Side-chain replacements in a minibinder against a MarR family regulator

The target is a bacterial DNA-binding transcriptional regulator of the MarR family, or possibly one domain of it. The binder is an 87-residue minibinder.

Target sequence: MTQKIGLEHLLCFEVYAASHAFNKLYKPLLEPLGLTYPQYLVMVALWGRDGQSVSEIGAALELESSTLTPLIKRMEQAGLVQRQRDAEDERRVRVSLTDRGRALEAQAAHVPVCAGQATGLEFEQIEALRQQIADLRKALLARGDSAC

Starting binder sequence: SMSKGVKVVDANIEKARKAFEEGGNPIEAKYKIFRGGAYAKKMPKEERENAMKYIKEKIEEYKKEEDEKKRELFVKNLNFALIHLKQ

Modelled complex:
């Protein structure tokens, strides 16, 4: 029985590898839509609730505004979204869908189901796995600077 | 008797209805609605066409649904499934 820890024994590596596997899975699904994976997540957020601020989108995606701002700028240049100052607070930038961005939702509707089918899991198994990963994420974030 | 394409769509729509009404789970309902169409798309042309016809009938049925949240979710996602079947 081996006593050393290999990569297959590290939870953090499995998460890392799974993330890469999802990127490979999504790439061919998203390329026909003209979307990168982070752009797809922004679109999903806006399809669910349009007109969010950059900070609201960042909170939803667990991304810093410094990462998100150039990504949204590229999406605006591609004609998917538009940015505008909030009428109530000009320090806030609102992001809304263009007509093209709204129309893309129908073209993207297959993405989550196709990805789900690629897992070989039923919906209930997918949801259970998602919940366990979400609980892990919350636990890791709650520990903050006091982990050790 | 129902064709295979219609059977798979119908079964998944019923699972979606149960998820929405009995489970309070609109995310599962959305997933199941589309999944029926995705399965039907893998079938021979005749089965896909039968599934499309059935989906169009269900769309008209759900447009008459009194519960606004149920109506919106089912009509929208049945249309997405129909678009997917048309390719």
């Amino acid at each position: 029985m081996t006593q050393k820890i290999g990569l297959e024994h590290l939870l953090c590596f499995e998460v890392y590898a799974a993330s890469h596997a999802f990127n490979k899975l999504y790439k061919p699904l998203l390329e026909p839509l003209g979307l990168t994976y982070p752009q797809y997540l922004v679109m999903v957020a806006l399809w669910g609730r349009d007109g969010q601020s950059v900070s609201e989108i960042g909170a939803a995606l667990e991304l810093e505004s410094s990462t998100l701002t150039p990504l949204i700028k590229r999406m605006e240049q591609a004609g998917l979204v538009q940015r505008q100052r909030d009428a109530e607070d000009e320090r806030r930038v609102r992001v809304s869908l263009t007509d093209r961005g709204r129309a893309l939702e129908a073209q993207a509707a297959h993405v989550p189901v196709c990805a789900g089918q690629a897992t070989g899991l039923e919906f209930e198994q997918i949801e259970a796995l998602r919940q366990q990963i979400a609980d892990l994420r919350k636990a890791l974030l709650a520990r903050g600077d006091s982990a050790c | 008797s129902m064709s295979k394409g219609v059977k798979v769509v119908d079964a998944n729509i019923e699972k979606a209805r149960k998820a929405f009404e009995e489970g309070g789970n609109p995310i599962e309902a959305k997933y199941k609605i589309f999944r029926g169409g995705a399965y039907a798309k893998k079938m021979p042309k005749e089965e896909r066409e039968n599934a499309m016809k059935y989906i169009k009938e269900k769309i008209e049925e759900y447009k008459k649904e009194e519960d606004e949240k149920k109506r919106e979710l089912f009509v929208k996602n049945l249309n997405f499934a129909l678009i997917h079947l048309k390719q």

The site is a mostly helical stretch of the target from E105 to I126. It offers nonpolar side chains such as A106, A109, V113 and F123, alongside polar H110 and Q117 and acidic E105 and E122. The binder faces it with helices 2 and 4.

All structures and effects on binding described here are computed, and none is measured. Each design makes one replacement in the binder and is compared with the working design, meaning the best so far.

Suppose K76H is introduced into the starting binder. What happens to its binding?

Result: It is predicted to weaken. K76, on binder helix 4, forms a salt bridge with target E105, and with histidine there the binder has no reliable placement. Histidine is shorter and mostly uncharged, so losing the charge pair is a plausible cause.

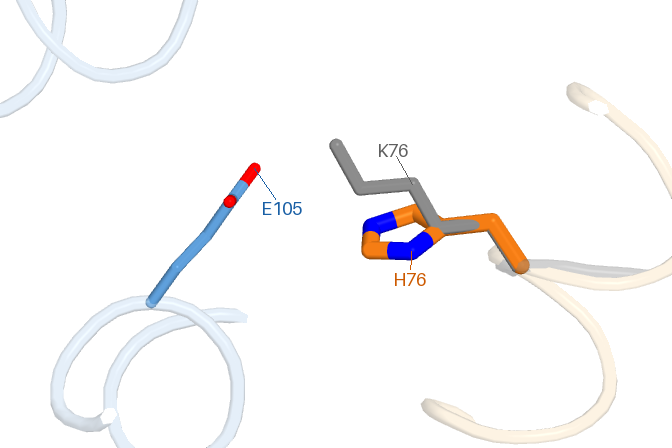
K76H near target E105, laid onto the earlier design's pose, with the old side chain gray, the new one orange and target residues blue. Throughout, dashed lines are the polar contacts of just the one model drawn; the text counts only contacts that most of the models share.

Which word fits the binding of the Y39G design, stronger or weaker?

Result: Weaker, by prediction. Y39, on binder helix 2, only grazes target Q117, yet the glycine design yields an uncertain complex. So faint a contact hardly explains the loss. Glycine's tendency to destabilize helices may matter more.

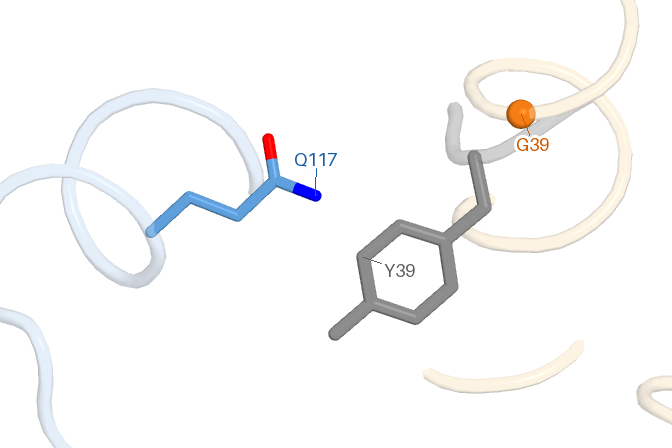
Y39G beside target Q117.

Would ordering F34R give me a better binder than I have now?

Result: No, a worse binder is expected. F34, on binder helix 2, rests against target A109, H110 and V113. With arginine, no dependable binding arrangement emerges, probably because a charged group is costly to bury in this largely nonpolar patch.

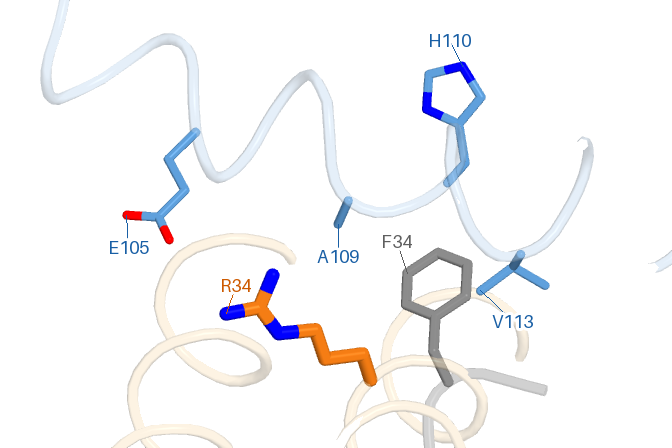
F34R with target E105, A109, H110 and V113.

Does Y39T strengthen the binder's hold on the target?

Result: No, predicted binding stays roughly where it is. Threonine exchanges tyrosine's glancing contact with target Q117 for a hydrogen bond. Such a bond may gain little when both partners could bond to water instead. The working design keeps Y39.

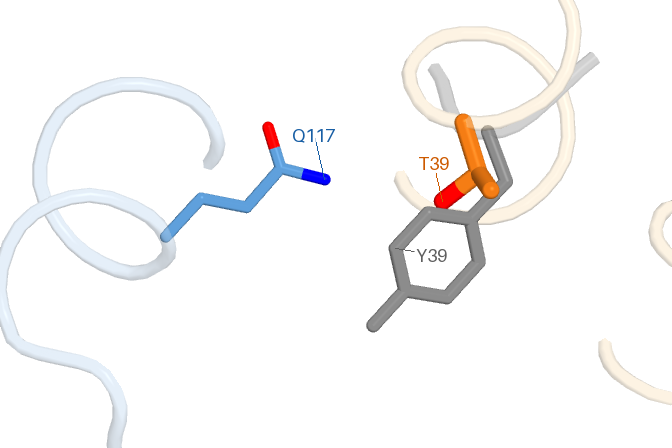
Y39T beside target Q117.

Up, down or flat: how does K4E affect binding?

Result: Flat, in the prediction. Position 4 lies on binder helix 1, where neither lysine nor glutamate makes lasting contact with the target. The charge reversal seems too remote to matter and is not kept.

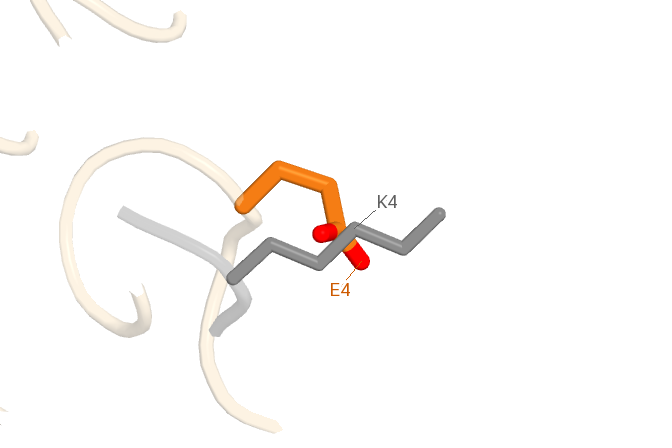
K4E, with no target residue close enough to be drawn.

May I ask whether Y39N reduces the binder's hold on the target?

Result: No, the modelled hold is about the same. Asparagine hydrogen-bonds to target Q117, which tyrosine only brushes, and binder R35 gains contact with target V113. As with threonine, added contacts bring no clear advantage, so the starting binder remains the working design.

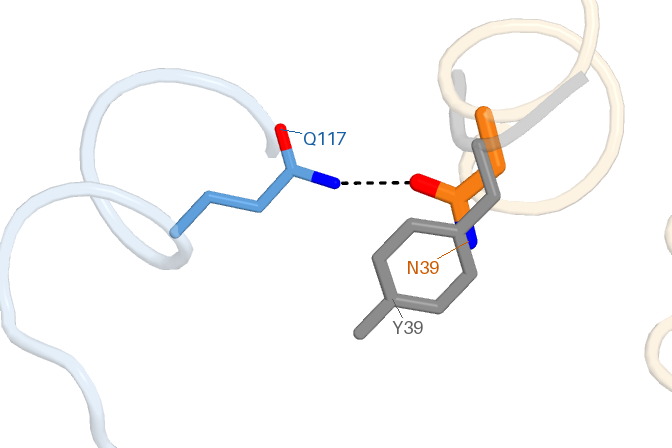
Y39N beside target Q117.

Suppose R35L is introduced. What happens to binding?

Result: It is predicted to improve. R35, on binder helix 2, forms a salt bridge with target E122. Leucine gives this up and lies against target V113 and Q117. Covering that surface with a nonpolar, helix-friendly side chain appears to be worth more than a flexible charge pair. R35L joins the working design.

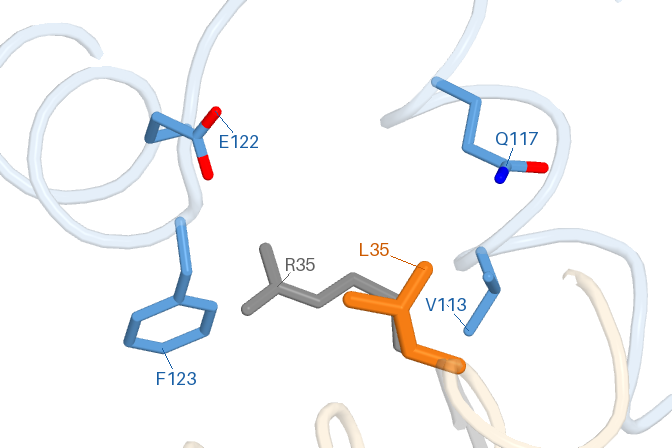
R35L with target V113, Q117, E122 and F123.

Is binding stronger or weaker with F80K?

Result: Much weaker, by prediction. F80, on binder helix 4, covers target E105, A106 and A109, and the lysine design cannot be placed with confidence. Although lysine could in principle pair with E105, its thin, charged side chain is probably a poor substitute for a broad ring over the alanines.

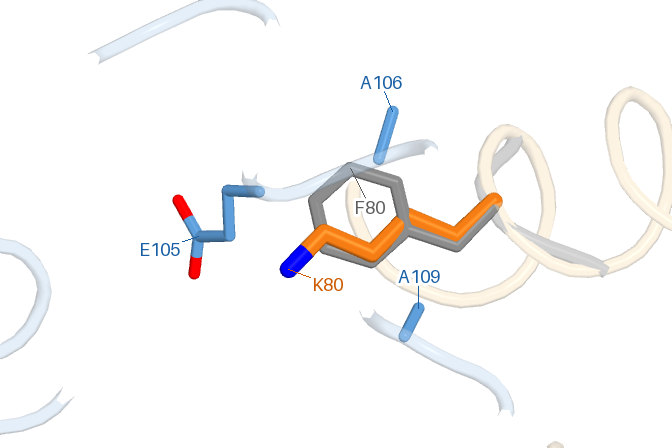
F80K laid onto the earlier design's pose, with target E105, A106 and A109.

Would ordering Y31M give me a better binder?

Result: No, the prediction is a worse binder. Y31, on binder helix 2, sits against target V113 and F123, whereas methionine leaves the binding geometry unresolved. Methionine is nonpolar but flexible, which suggests that the shape of tyrosine's rigid ring matters here.

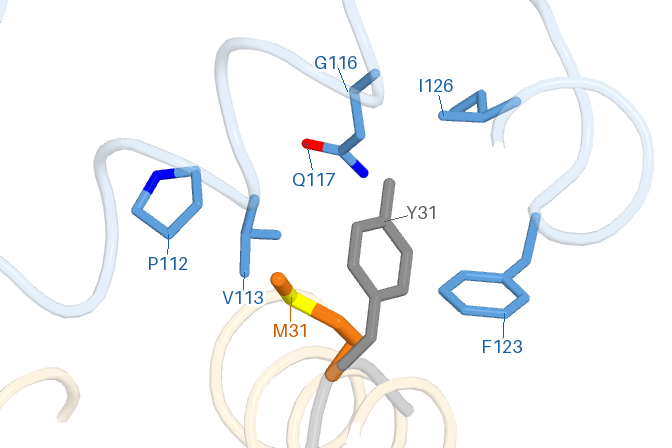
Y31M with target residues including V113 and F123.

Does E28Y strengthen the hold on the target?

Result: No, computed binding gets weaker. E28, on binder helix 2, touches target F123 and lies near the like charge of target E124. Tyrosine removes that possible repulsion, but gives no trustworthy complex, and the contacts do not explain why.

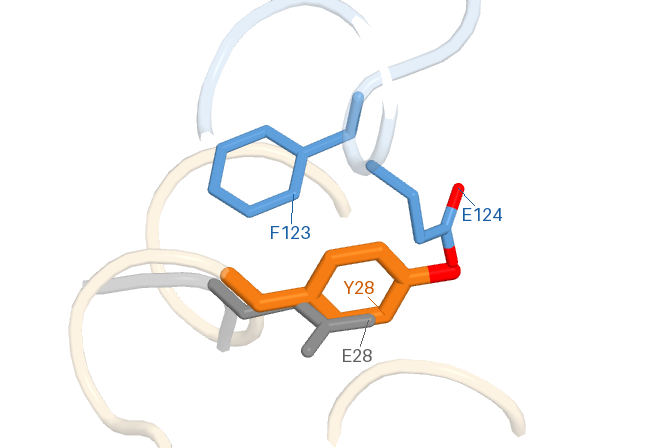
E28Y with target F123 and E124.

Does H84T send binding up, send it down or leave it flat?

Result: Down, by a large predicted margin. H84, on binder helix 4, leans against target H110, and with threonine the binder's position becomes uncertain. The short, branched side chain probably cannot reach as far as the ring, and it may also suit the helix less well.

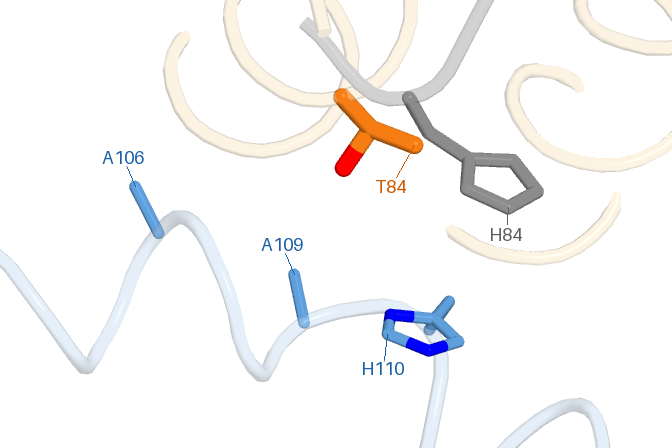
H84T with target A106, A109 and H110.

If you don't mind my asking, does Y31W reduce the binder's hold?

Result: Yes, the modelled hold is reduced. Tryptophan keeps tyrosine's contacts with target V113 and F123 and extends to G116 and I126. The larger ring may fit awkwardly, though the contacts alone do not show this. Touching more of the target does not necessarily improve a design.

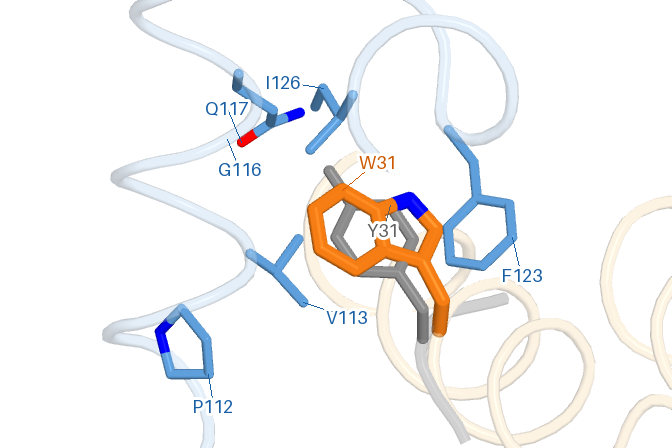
Y31W with target residues including V113, G116, F123 and I126.

Suppose the binder receives F34I. What happens to its binding?

Result: It is expected to improve. Isoleucine meets the same target residues as phenylalanine: A109, H110 and V113. Elsewhere, binder K32 switches its salt bridge from target E124 to E122, binder Y39 settles against target Q117, and binder Q87 hydrogen-bonds to the backbone of target Q107. Binder K76 and F80 both lose contact with target E105.

The smaller side chain, still nonpolar unlike arginine, may let the helices seat themselves more comfortably. The working design now carries R35L+F34I.

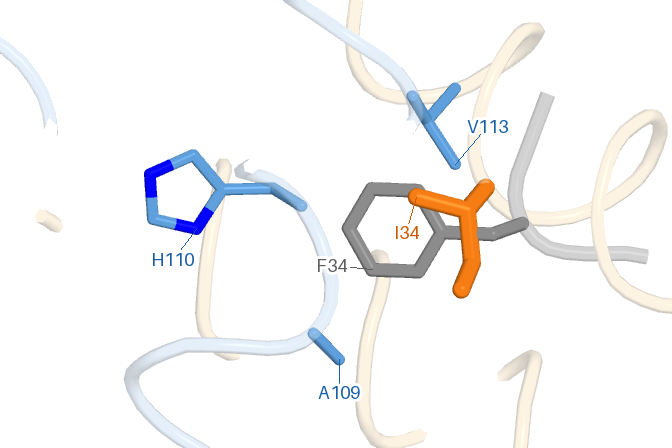
F34I with target A109, H110 and V113.

Which describes binding with A38V, stronger or weaker?

Result: Stronger, by prediction. A38, on binder helix 2, scarcely reaches target C114, while valine fits against both V113 and C114, apparently filling spare nonpolar space. Binder Y39 gains a hydrogen bond to target Q117, and binder K76 and F80 recover their contacts with target E105. The salt bridge between binder K32 and target E122 is lost. The working design becomes R35L+F34I+A38V.

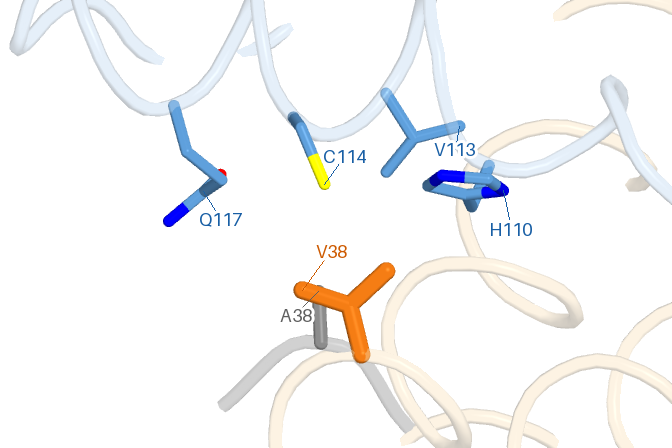
A38V with target H110, V113, C114 and Q117.

Would ordering Y39N on this working design give me a better binder?

Result: No, an equivalent binder is predicted. Y39 now both lies against target Q117 and hydrogen-bonds to it, and asparagine keeps only the bond. Binder K42 gains a hydrogen bond to Q117, while binder L35 loses contact with it. These changes may offset one another, and Y39 stays.

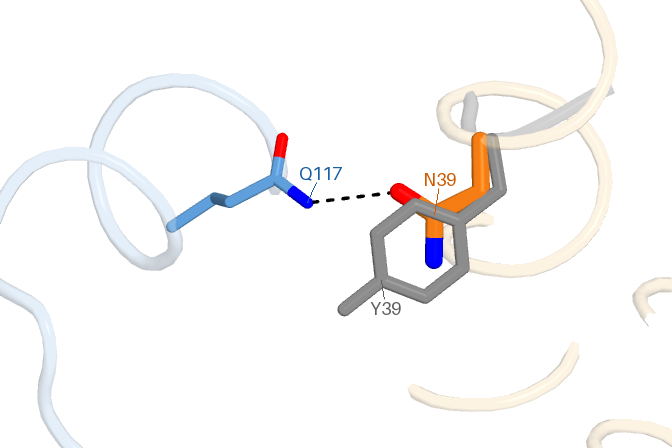
Y39N beside target Q117.

Does E28D strengthen the binder's grip?

Result: No, predicted binding gets far weaker. Aspartate keeps the negative charge and the contact with target F123, while binder Y31 gains contact with target G116 and a hydrogen bond to the backbone of target Q117. These contacts do not account for the large loss. Aspartate's shorter reach and poorer fit in helices are possible causes.

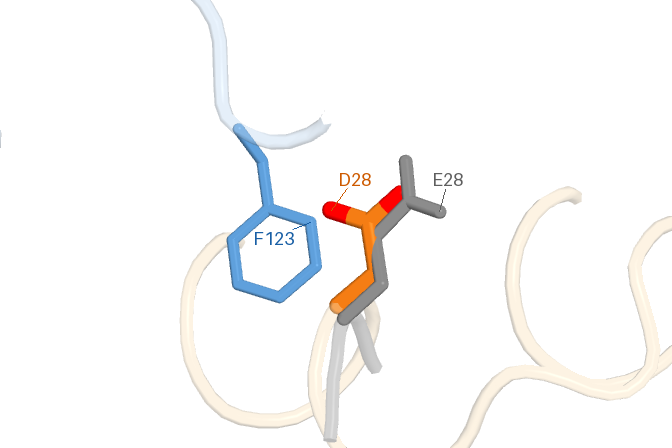
E28D beside target F123.

Up, down or flat: where does E28R take binding?

Result: Down, as computed. Arginine still touches target F123, and it also lies against target E124 and forms a salt bridge with it. The loss is unexplained by these seemingly favorable contacts. With tyrosine and aspartate also faring worse, neither charge nor size alone accounts for the preference for glutamate.

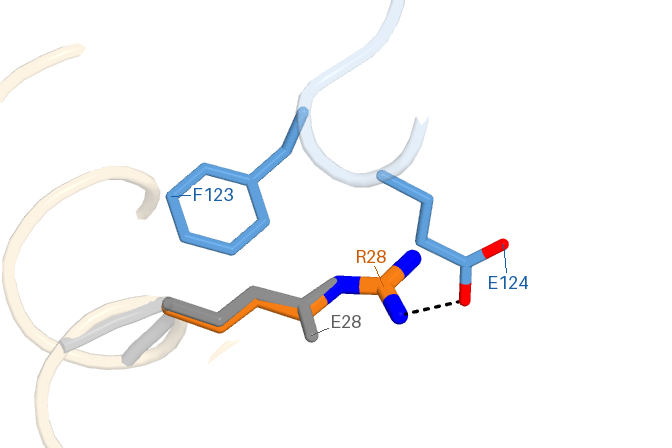
E28R with target F123 and E124.

May I ask whether F80M loosens the hold on the target?

Result: Yes, the predicted hold is reduced. Methionine reaches target E105, A106 and A109, just as phenylalanine does, so the difference is not in which residues it meets. Taken with the lysine design, this suggests that nonpolar character helps and that a flat, rigid ring covers the patch better than a flexible chain.

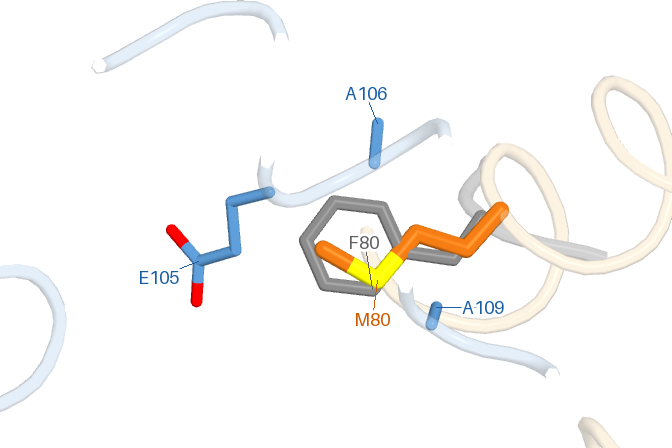
F80M with target E105, A106 and A109.

Suppose Y31V is introduced. What becomes of binding?

Result: It is predicted to weaken. Valine retains contact with target V113 and F123, but binder V38 no longer meets V113. The smaller side chain may alter how helix 2 sits. Since methionine and tryptophan also fall short, tyrosine's particular size and shape seem to suit this spot.

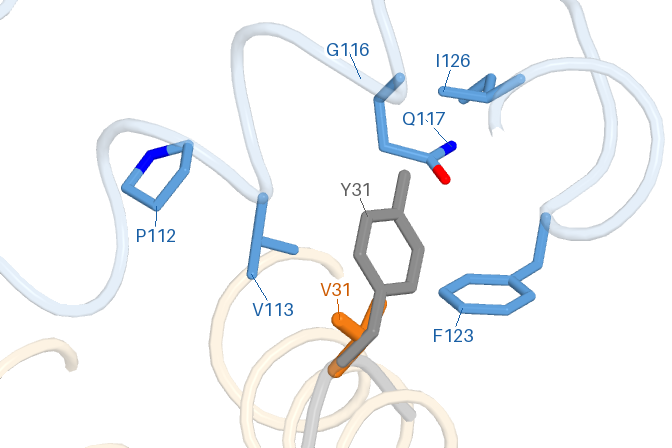
Y31V with target residues including V113 and F123.

The best design in the series is R35L+F34I+A38V. It is predicted to bind far better than the starting binder, and its interface is modelled with confidence.

Final binder sequence: SMSKGVKVVDANIEKARKAFEEGGNPIEAKYKIILGGVYAKKMPKEERENAMKYIKEKIEEYKKEEDEKKRELFVKNLNFALIHLKQ

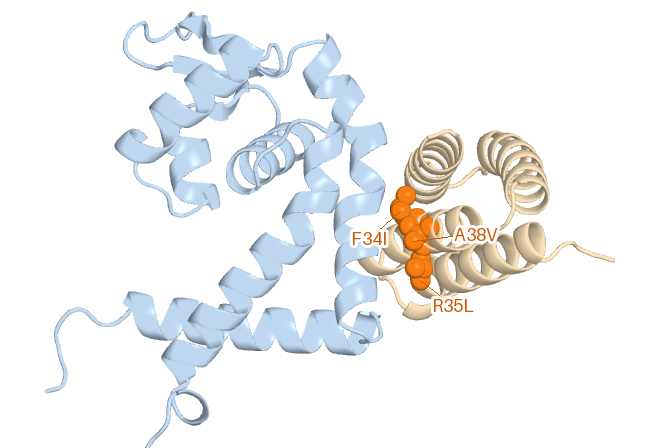
The whole final complex, with the target pale blue, the binder pale orange and the side chains that differ from the start as orange spheres.

Against this target, the predictions favor a closely fitted nonpolar face on binder helix 2, centered on target V113. Aliphatic side chains suit its middle: I34 against target A109, H110 and V113, L35 against V113 and Q117, and V38 against V113 and C114. Binder Y31 spans target V113 and F123, and binder I27 and E28 also meet F123. Tyrosine at 31 and glutamate at 28 outperform every alternative tried.

On binder helix 4, they favor lysine at 76 to pair with target E105, phenylalanine at 80 over target A106 and A109, and histidine at 84 against target H110. Binder I83 also touches target A106, though like I27 it is not varied. There is more freedom at binder position 39, where threonine or asparagine does about as well as tyrosine, and at position 4, away from the site.

The predictions argue against positive charge at binder positions 34 and 80, glycine at 39, and shorter side chains such as aspartate at 28 or threonine at 84. They also caution against choosing a replacement merely for an added salt bridge or hydrogen bond, since the computed gains here come from nonpolar side chains of suitable size.